Side-chain choices in a nanobody against a transcriptional repressor

An arginine on a helix, with isoleucines beside it and a histidine-bearing loop nearby, marked the site on this target, a transcriptional repressor from Candidatus Roizmanbacteria. All structures and binding effects described here were computed, and only experiments could confirm them.

Target sequence: MIPQHISKLQEKGFRMTQARSSIINLLENTDHPITASSIHKILKRIGVSINITTVYREIEFLLNERIIEKVPLMDNELHYEVTGRPHHHHLFCTSCSSIKDIVLQSEKGLLEEVHDASSYDITRHSLAFFGTCPDCK

Starting nanobody, numbered sequentially along the chain: EVQLVESGGGLVQPGGSLTLSCAASGSIASALYVAWYRQAPGKKRELVAGILGETDTRYADSVKGRFTISRDNAKNSVYLQMNSLRAEDTAVYYCAVMIVDRGFKFHWGQGTLVTVSS

In silico complex, binder last:
């Protein structure tokens, strides 16, 4: 599978450096949001030698181009994930800090309640749930 | 815990070919990175070839054009096709896989010996 986000950037005329393609490929192949420090550590382990400053600079570029987005987990460090994933939400374990994606089947009632209470037309939303994972019970 | 078993090593003459296989005990479909490393006597383990994600292949300069890495997620296997073998390719070859989990740790096989000699 050719990463969809790399094709988008090439069509806009952006240079696809090894750093940029590696970060995009990493984020597209993880199943949970990850931090800049984790990106840096993983890339070093697979032989992509870039410094943490380069990682932050590429993250800012990818945020500006809407290739990735911040994930609102309200913890100590910012997490990121690729855009365009199927609609999902995040579970955060308050004991071990694990993160799990969850897809809810019915959100219409929730969105209708928000609309009724605010008169806002909701264009997007994100839910984070905090609790204790099965392994930590 | 993923367990990796390499096979296909052996004695081959210079200019010959070998195919190395790495069978995983569990699914590698979620693997972030799959790779072959090698270690010659008295040297450090070095990357030979790797795949980041599904399509981002990487090769050491010393093997470019001669070796080809591939993965078959349905068979939970990683392969290394080695052509035009040289004496300096003699080494123990290790399969490595990085599974997407909380630790992003490498899992290593036990290695298979490749000897290139007349």
């Amino acid at each position: 599978m050719i990463p969809q986000h790399i094709s988008k950037l090439q069509e806009k005329g952006f240079r696809m450096t090894q750093a940029r393609s590696s970060i995009i490929n990493l984020l597209e192949n993880t199943d949970h949001p990850i931090t800049a420090s984790s990106i840096h550590k993983i890339l070093k382990r697979i032989g992509v030698s870039i410094n943490i400053t380069t990682v932050y600079r590429e993250i800012e570029f990818l945020l500006n181009e809407r290739i990735i987005e911040k994930v609102p987990l309200m913890d100590n460090e910012l997490h990121y994930e690729v855009t365009g994933r199927p609609h999902h939400h995040h579970l955060f374990c308050t004991s071990c800090s694990s993160i799990k994606d969850i897809v809810l089947q019915s959100e219409k009632g929730l969105l209708e309640e928000v609309h009724d209470a605010s008169s806002y037309d909701i264009t997007r939303h994100s839910l984070a749930f905090f609790g204790t994972c099965p392994d930590c019970k | 815990e993923v367990q990796l078993v390499e096979s296909g090593g052996g004695l081959v003459q210079p200019g010959g070919s070998l195919t190395l296989s790495c069978a995983a005990s569990g699914s590698i479909a979620s693997a972030l990175y799959v790779a072959w490393y090698r270690q010659a006597p008295g040297k450090k383990r070095e990357l030979v070839a790797g795949i980041l994600g599904e399509t981002d292949t990487r090769y050491a300069d010393s093997v470019k054009g001669r070796f080809t890495i591939s993965r078959d997620n349905a068979k939970n296997s990683v392969y290394l096709q080695m052509n035009s073998l040289r004496a300096e390719d003699t080494a123990v070859y290790y399969c490595a896989v990085m599974i997407v989990d909380r630790g992003f740790k490498f899992h290593w096989g036990q290695g298979t010996l490749v000897t290139v000699s007349s």

Each trial mutated the best nanobody so far, called the reference, and was compared with it.

Trial 1 changed Thr55 to Ser in CDR2, and Gly103 to Lys and Phe104 to Tyr in CDR3. Thr55 had touched target Met1, both CDR3 residues had backbone hydrogen bonds to target Arg45, and Phe104 lay against target Thr30, His32, Ile34 and Ile42. Predicted binding improved, and this became the reference. Ser55 made no steady contact and Lys103 kept the backbone bond, while Tyr104 added a hydrogen bond to target His32. A hydroxyl-bearing ring plausibly suited this partly polar patch.

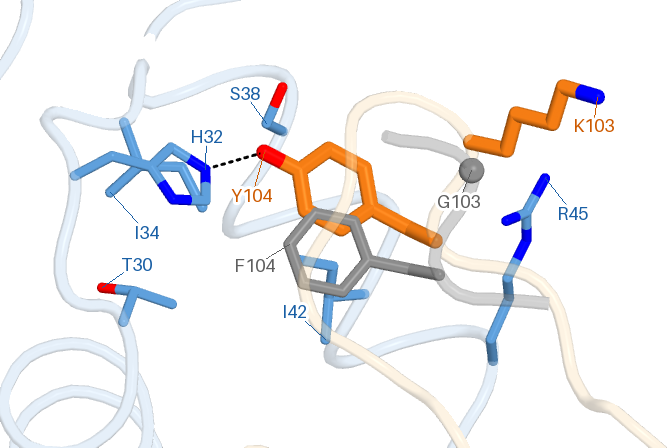
Phe104 to Tyr and Gly103 to Lys near target His32, Ile42 and Arg45, with old side chains gray, new ones orange and target residues blue. Only one of the repeated predictions is pictured each time, with dashes for its possible hydrogen bonds; the text follows the consensus of the predictions, so the two can differ.

Trial 2 combined Leu52 to Ile, Tyr104 to Pro and Phe106 to Pro. Leu52 in CDR2 had rested on target Ser22, Asn25 and Ile46, Tyr104 had bonded to target His32 and Arg45, and Phe106 had grazed target Arg45 and Ile46. The modelled interaction got much weaker. No reliable binding arrangement emerged, perhaps because the prolines removed aromatic surface and distorted CDR3.

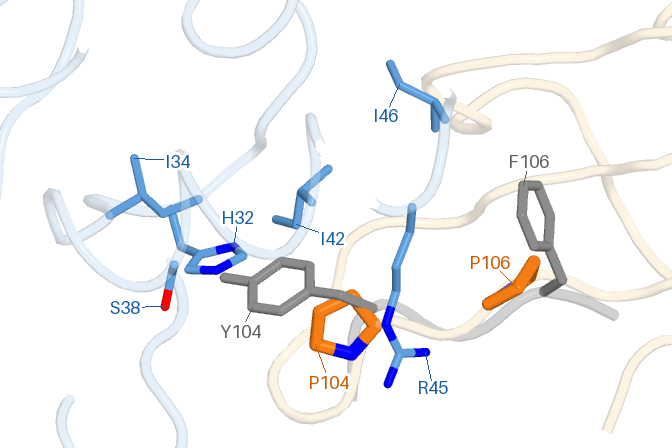
Tyr104 to Pro and Phe106 to Pro near target His32, Ile42 and Arg45.

Trial 3 changed Glu54 to Gln in CDR2 and Val100 to Tyr in CDR3. Glu54 had brushed target Asn29, and Val100 had touched target Thr30. The result was a predicted gain, and both mutations were kept. Gln54 stayed peripheral, whereas Tyr100 lay against target His32 and hydrogen-bonded to the backbone of target Ile99. Its longer reach probably outweighed the loss of the bond between Tyr104 and that histidine.

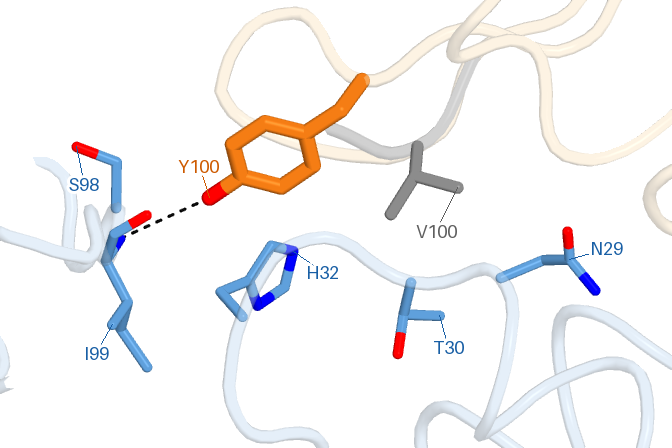
Val100 to Tyr near target Thr30, His32 and Ile99.

Trial 4 introduced Tyr33 to Trp, Tyr100 to Met and Tyr104 to Phe. Tyr33 in CDR1 had contacted target Ile46, Tyr100 target His32 and Ile99, and Tyr104 target Thr30, Ile42 and Arg45. Predicted binding was reduced. The replacements preserved the packing, but the hydrogen bonds to target Ile99 and Arg45 disappeared, suggesting that nonpolar contact alone was a poor substitute.

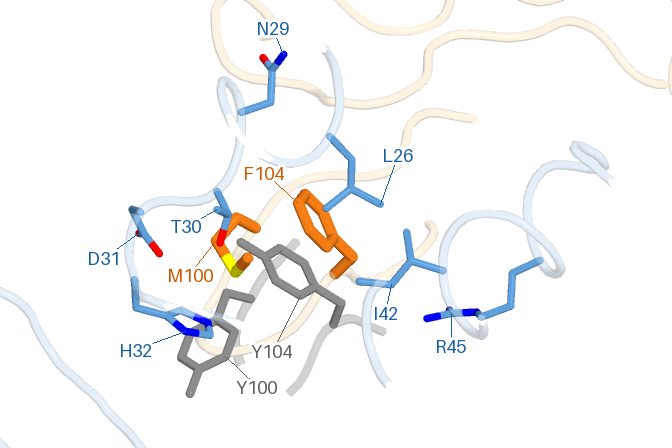
Tyr104 to Phe and Tyr100 to Met near target Thr30, His32 and Ile42.

Trial 5 changed Gly53 to Thr, at a CDR2 position skimming target Asn29, and Tyr104 to Trp, where the ring had met target Thr30 and Ile42. A large predicted loss followed. Thr53 reached target Asn25 and Trp104 spread onto target Leu26 and Asn29, while binder Leu32 and Leu52 lost contacts along that stretch. The added bulk may have displaced them.

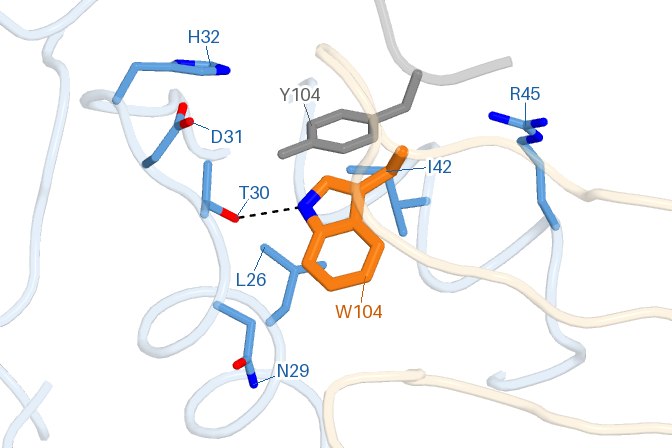
Tyr104 to Trp near target Leu26, Asn29, Thr30 and Ile42.

Trial 6 paired Tyr33 to Leu with Leu52 to Met. Both old residues had touched target Ile46, and Leu52 also target Ser22 and Asn25. Predicted binding was essentially unchanged, so the reference stood. Leu33 still met Ile46, and Met52 shifted to target Leu26 and Asn29. These helical surfaces apparently accepted more than one hydrophobic shape.

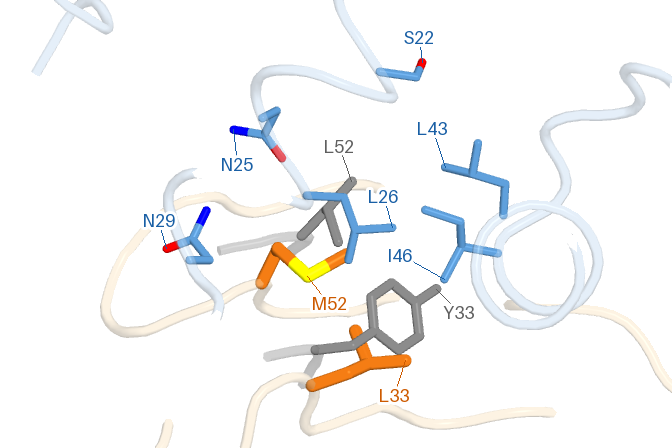
Leu52 to Met and Tyr33 to Leu near target Leu26, Asn29 and Ile46.

Trial 7 made the mutations Gln54 to Glu, Tyr100 to Leu and Tyr104 to Phe. Gln54 had lightly touched target Met1 and Asn29, while the tyrosines had bonded to target Ile99 and Arg45. This variant was expected to be a much weaker binder. Phe104 kept the backbone bond to Arg45, but Leu100 left target His32 and Ile99 for Thr30 and Asp31. Losing the tyrosine hydroxyls was a likely cause, although the restored negative charge could have contributed.

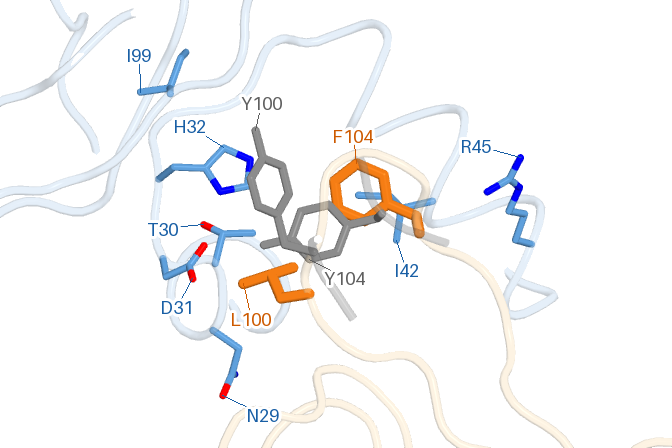
Tyr104 to Phe and Tyr100 to Leu near target Thr30, Asp31, His32 and Ile42.

Trial 8 changed Gln54 to Asn at the interface edge and Met98 to Tyr in CDR3, where methionine had lain against target Ile42 and Arg45. The modelled interaction stayed about as strong, and neither mutation was kept. Tyr98 retained Ile42 and bonded to the backbone of target Ser38, but binder Leu32, Leu52 and Asp56 lost packing, possibly cancelling any benefit.

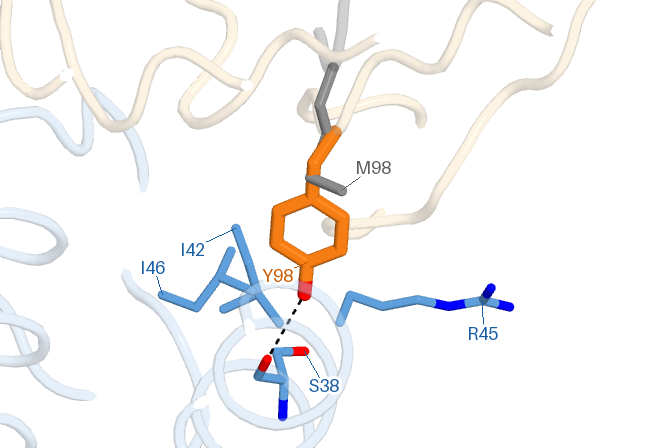
Met98 to Tyr near target Ser38, Ile42 and Arg45.

Trial 9 altered CDR1 with Ser30 to Lys and Tyr33 to Gln. Ser30 had scarcely reached target Asp31, and Tyr33 had covered target Ile46. There was no clear predicted gain or loss, and the reference remained. Lys30 formed a backbone hydrogen bond to target Asn29, and Gln33 both touched Ile46 and bonded to its backbone. Position 33 therefore seemed not to need a ring.

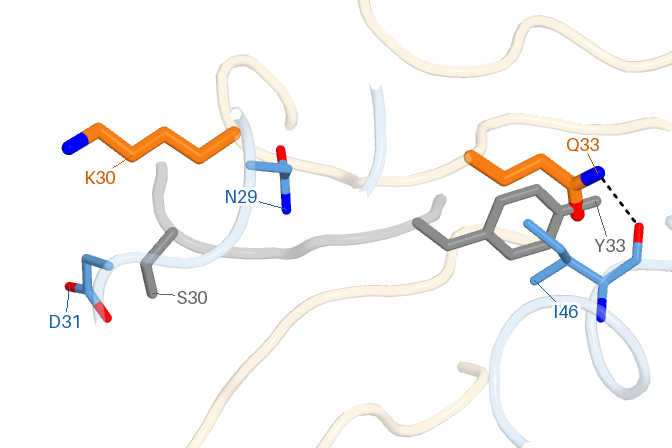
Tyr33 to Gln and Ser30 to Lys near target Asn29, Asp31 and Ile46.

Trial 10 changed Arg58 to Gln in CDR2 and Tyr100 to Arg. Arg58 had hydrogen-bonded to target Ser22, and Tyr100 had spanned target His32 and Ile99. The modelled interaction got weaker. Gln58 bonded to the backbone of target Ile46, and Arg100 turned toward target Asn29 and Asp31. These new polar contacts apparently did not repay those given up.

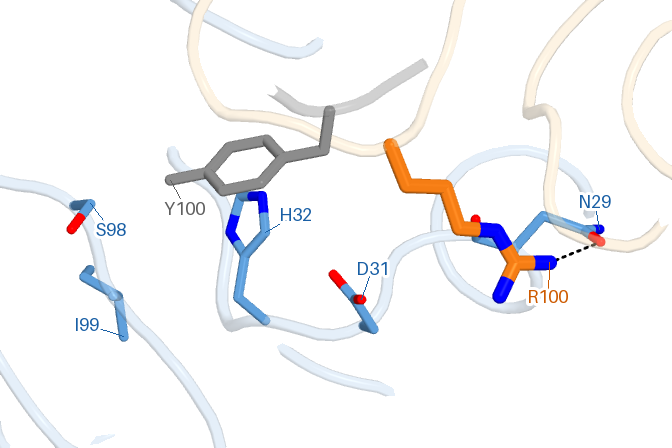
Tyr100 to Arg near target Asn29, Asp31 and His32.

Trial 11 combined Asp101 to Arg, Arg102 to Ser and Tyr104 to Phe in CDR3. Asp101 had lacked a steady partner, Arg102 had touched target Cys96 and Asp135, and Tyr104 target Thr30, Ile42 and Arg45. Predicted binding was greatly reduced. Arg101 formed a salt bridge with Asp135, but Ser102 made no lasting contact and Tyr100 lost its bond to target Ile99. Moving the charge or removing the hydroxyl may have unsettled the loop.

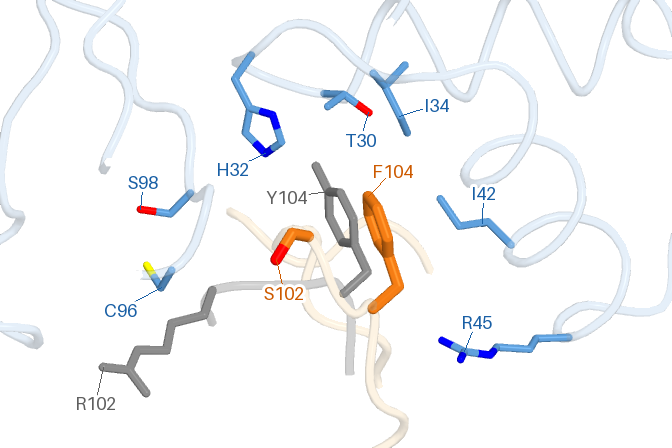
Tyr104 to Phe and Arg102 to Ser near target Ile34, Ile42 and Cys96.

Trial 12 changed Met98 to Leu and Lys103 to Gly. Met98 had contacted target Ile42 and Arg45, while Lys103 no longer had a steady partner. The variant was expected to be a stronger binder and became the reference. Leu98 kept only Ile42, and framework Tyr37 now lay against Arg45 and bonded to its backbone. A shorter side chain at 98, or a more flexible turn at 103, may have let the nanobody settle better.

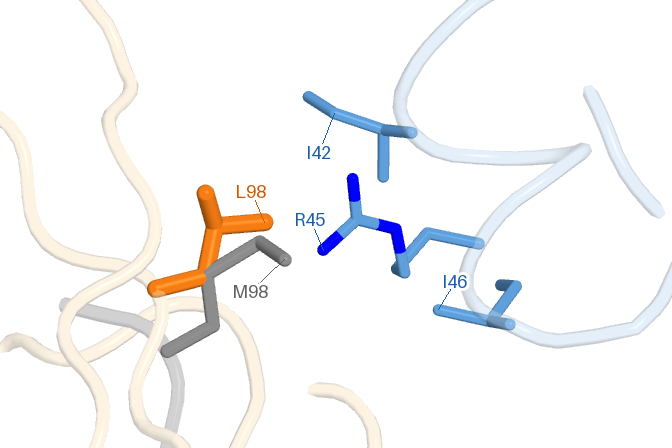
Met98 to Leu near target Ile42, Arg45 and Ile46.

Trial 13 paired Ser55 to Thr with Tyr100 to Arg. Ser55 had made no steady contact, and Tyr100 had held target His32 and Ile99. The predicted loss was large. Yet Arg100 kept both partners and added a salt bridge to target Asp31, and Thr55 bonded to the backbone of target Met1. These contacts did not explain the result, although binder Tyr37 did lose its hold on target Arg45.

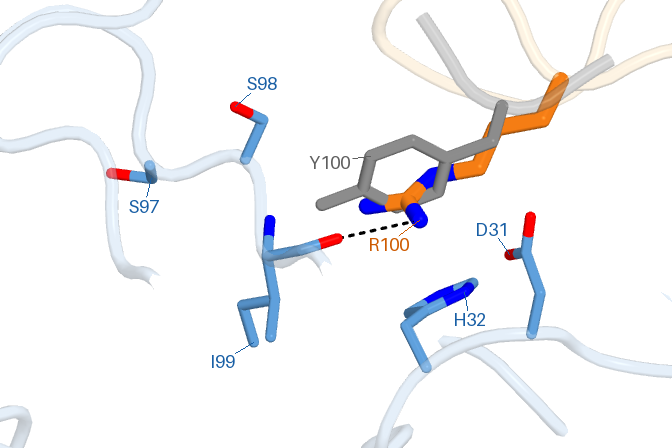
Tyr100 to Arg near target Asp31, His32 and Ile99.

Trial 14 introduced Gly53 to Tyr, where glycine had grazed target Asn29, and Tyr100 to Thr, replacing the ring on target His32. The modelled interaction became far weaker. The nanobody could not be placed with confidence, so crowding at 53 and insufficient reach at 100 remained conjectures.

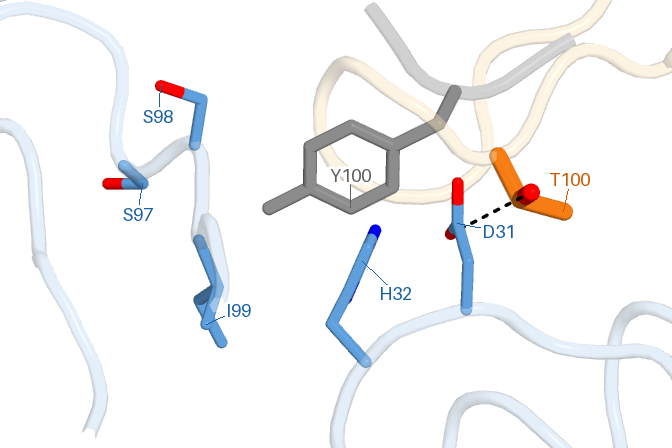
Tyr100 to Thr near target Asp31, His32 and Ile99.

Trial 15 changed Leu32 to Val, Tyr33 to Asn and Tyr100 to Asn. Leu32 in CDR1 had covered target Leu26, Asn29 and Thr30, Tyr33 target Ile46, and Tyr100 target His32 and Ile99. Predicted binding fell sharply. Asn33 still touched Ile46, but Val32 reached only Thr30, and Asn100 bonded to target Asp31 and His32 while losing Ile99. The smaller side chains probably left the interface less well filled.

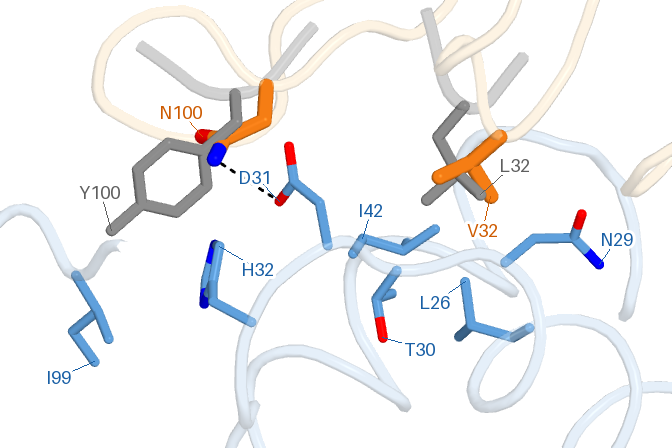
Leu32 to Val and Tyr100 to Asn near target Leu26, Thr30, Asp31 and His32.

The best design overall came from trial 12 and carried Glu54 to Gln, Thr55 to Ser, Met98 to Leu, Val100 to Tyr and Phe104 to Tyr. It was expected to be a much stronger binder than the start, and its interface was modelled with moderate confidence.

Final sequence: EVQLVESGGGLVQPGGSLTLSCAASGSIASALYVAWYRQAPGKKRELVAGILGQSDTRYADSVKGRFTISRDNAKNSVYLQMNSLRAEDTAVYYCAVLIYDRGYKFHWGQGTLVTVSS

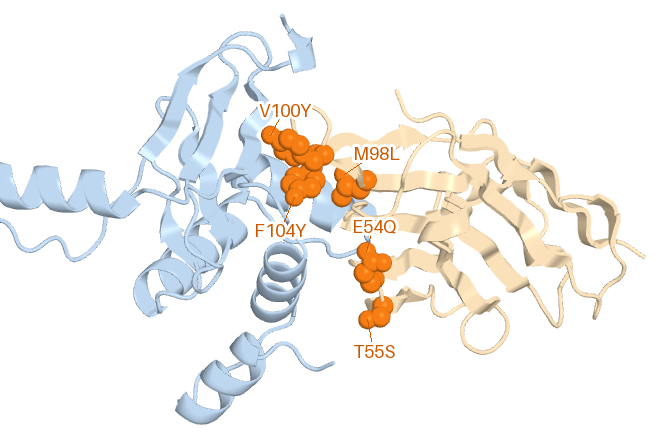
The final complex, with the target pale blue, the nanobody pale orange and side chains that differ from the start as orange spheres.

The predictions favored a CDR3 with Tyr100 reaching across target His32 to the Ile99 backbone, and Tyr104 offering both a ring and hydrogen bonds to the target loop from Thr30 to Ile34. They also favored Leu98 on target Ile42 together with Gly103. In support, Leu32 and Leu52 met the helix around target Leu26, Arg102 touched target Cys96, and the binder's aromatic Tyr37, Phe106 and Trp108 lay against target Arg45. Binder positions 30, 33, 52 and 54 tolerated some variation.

The predictions disfavored variants that replaced Tyr100 or Tyr104, put prolines in CDR3, enlarged Gly53, shortened Leu32 or moved the charge of Arg102. Because mutations always came in groups, each single-position preference remained an inference. Extra hydrogen bonds or salt bridges did not ensure a predicted gain when established packing was lost.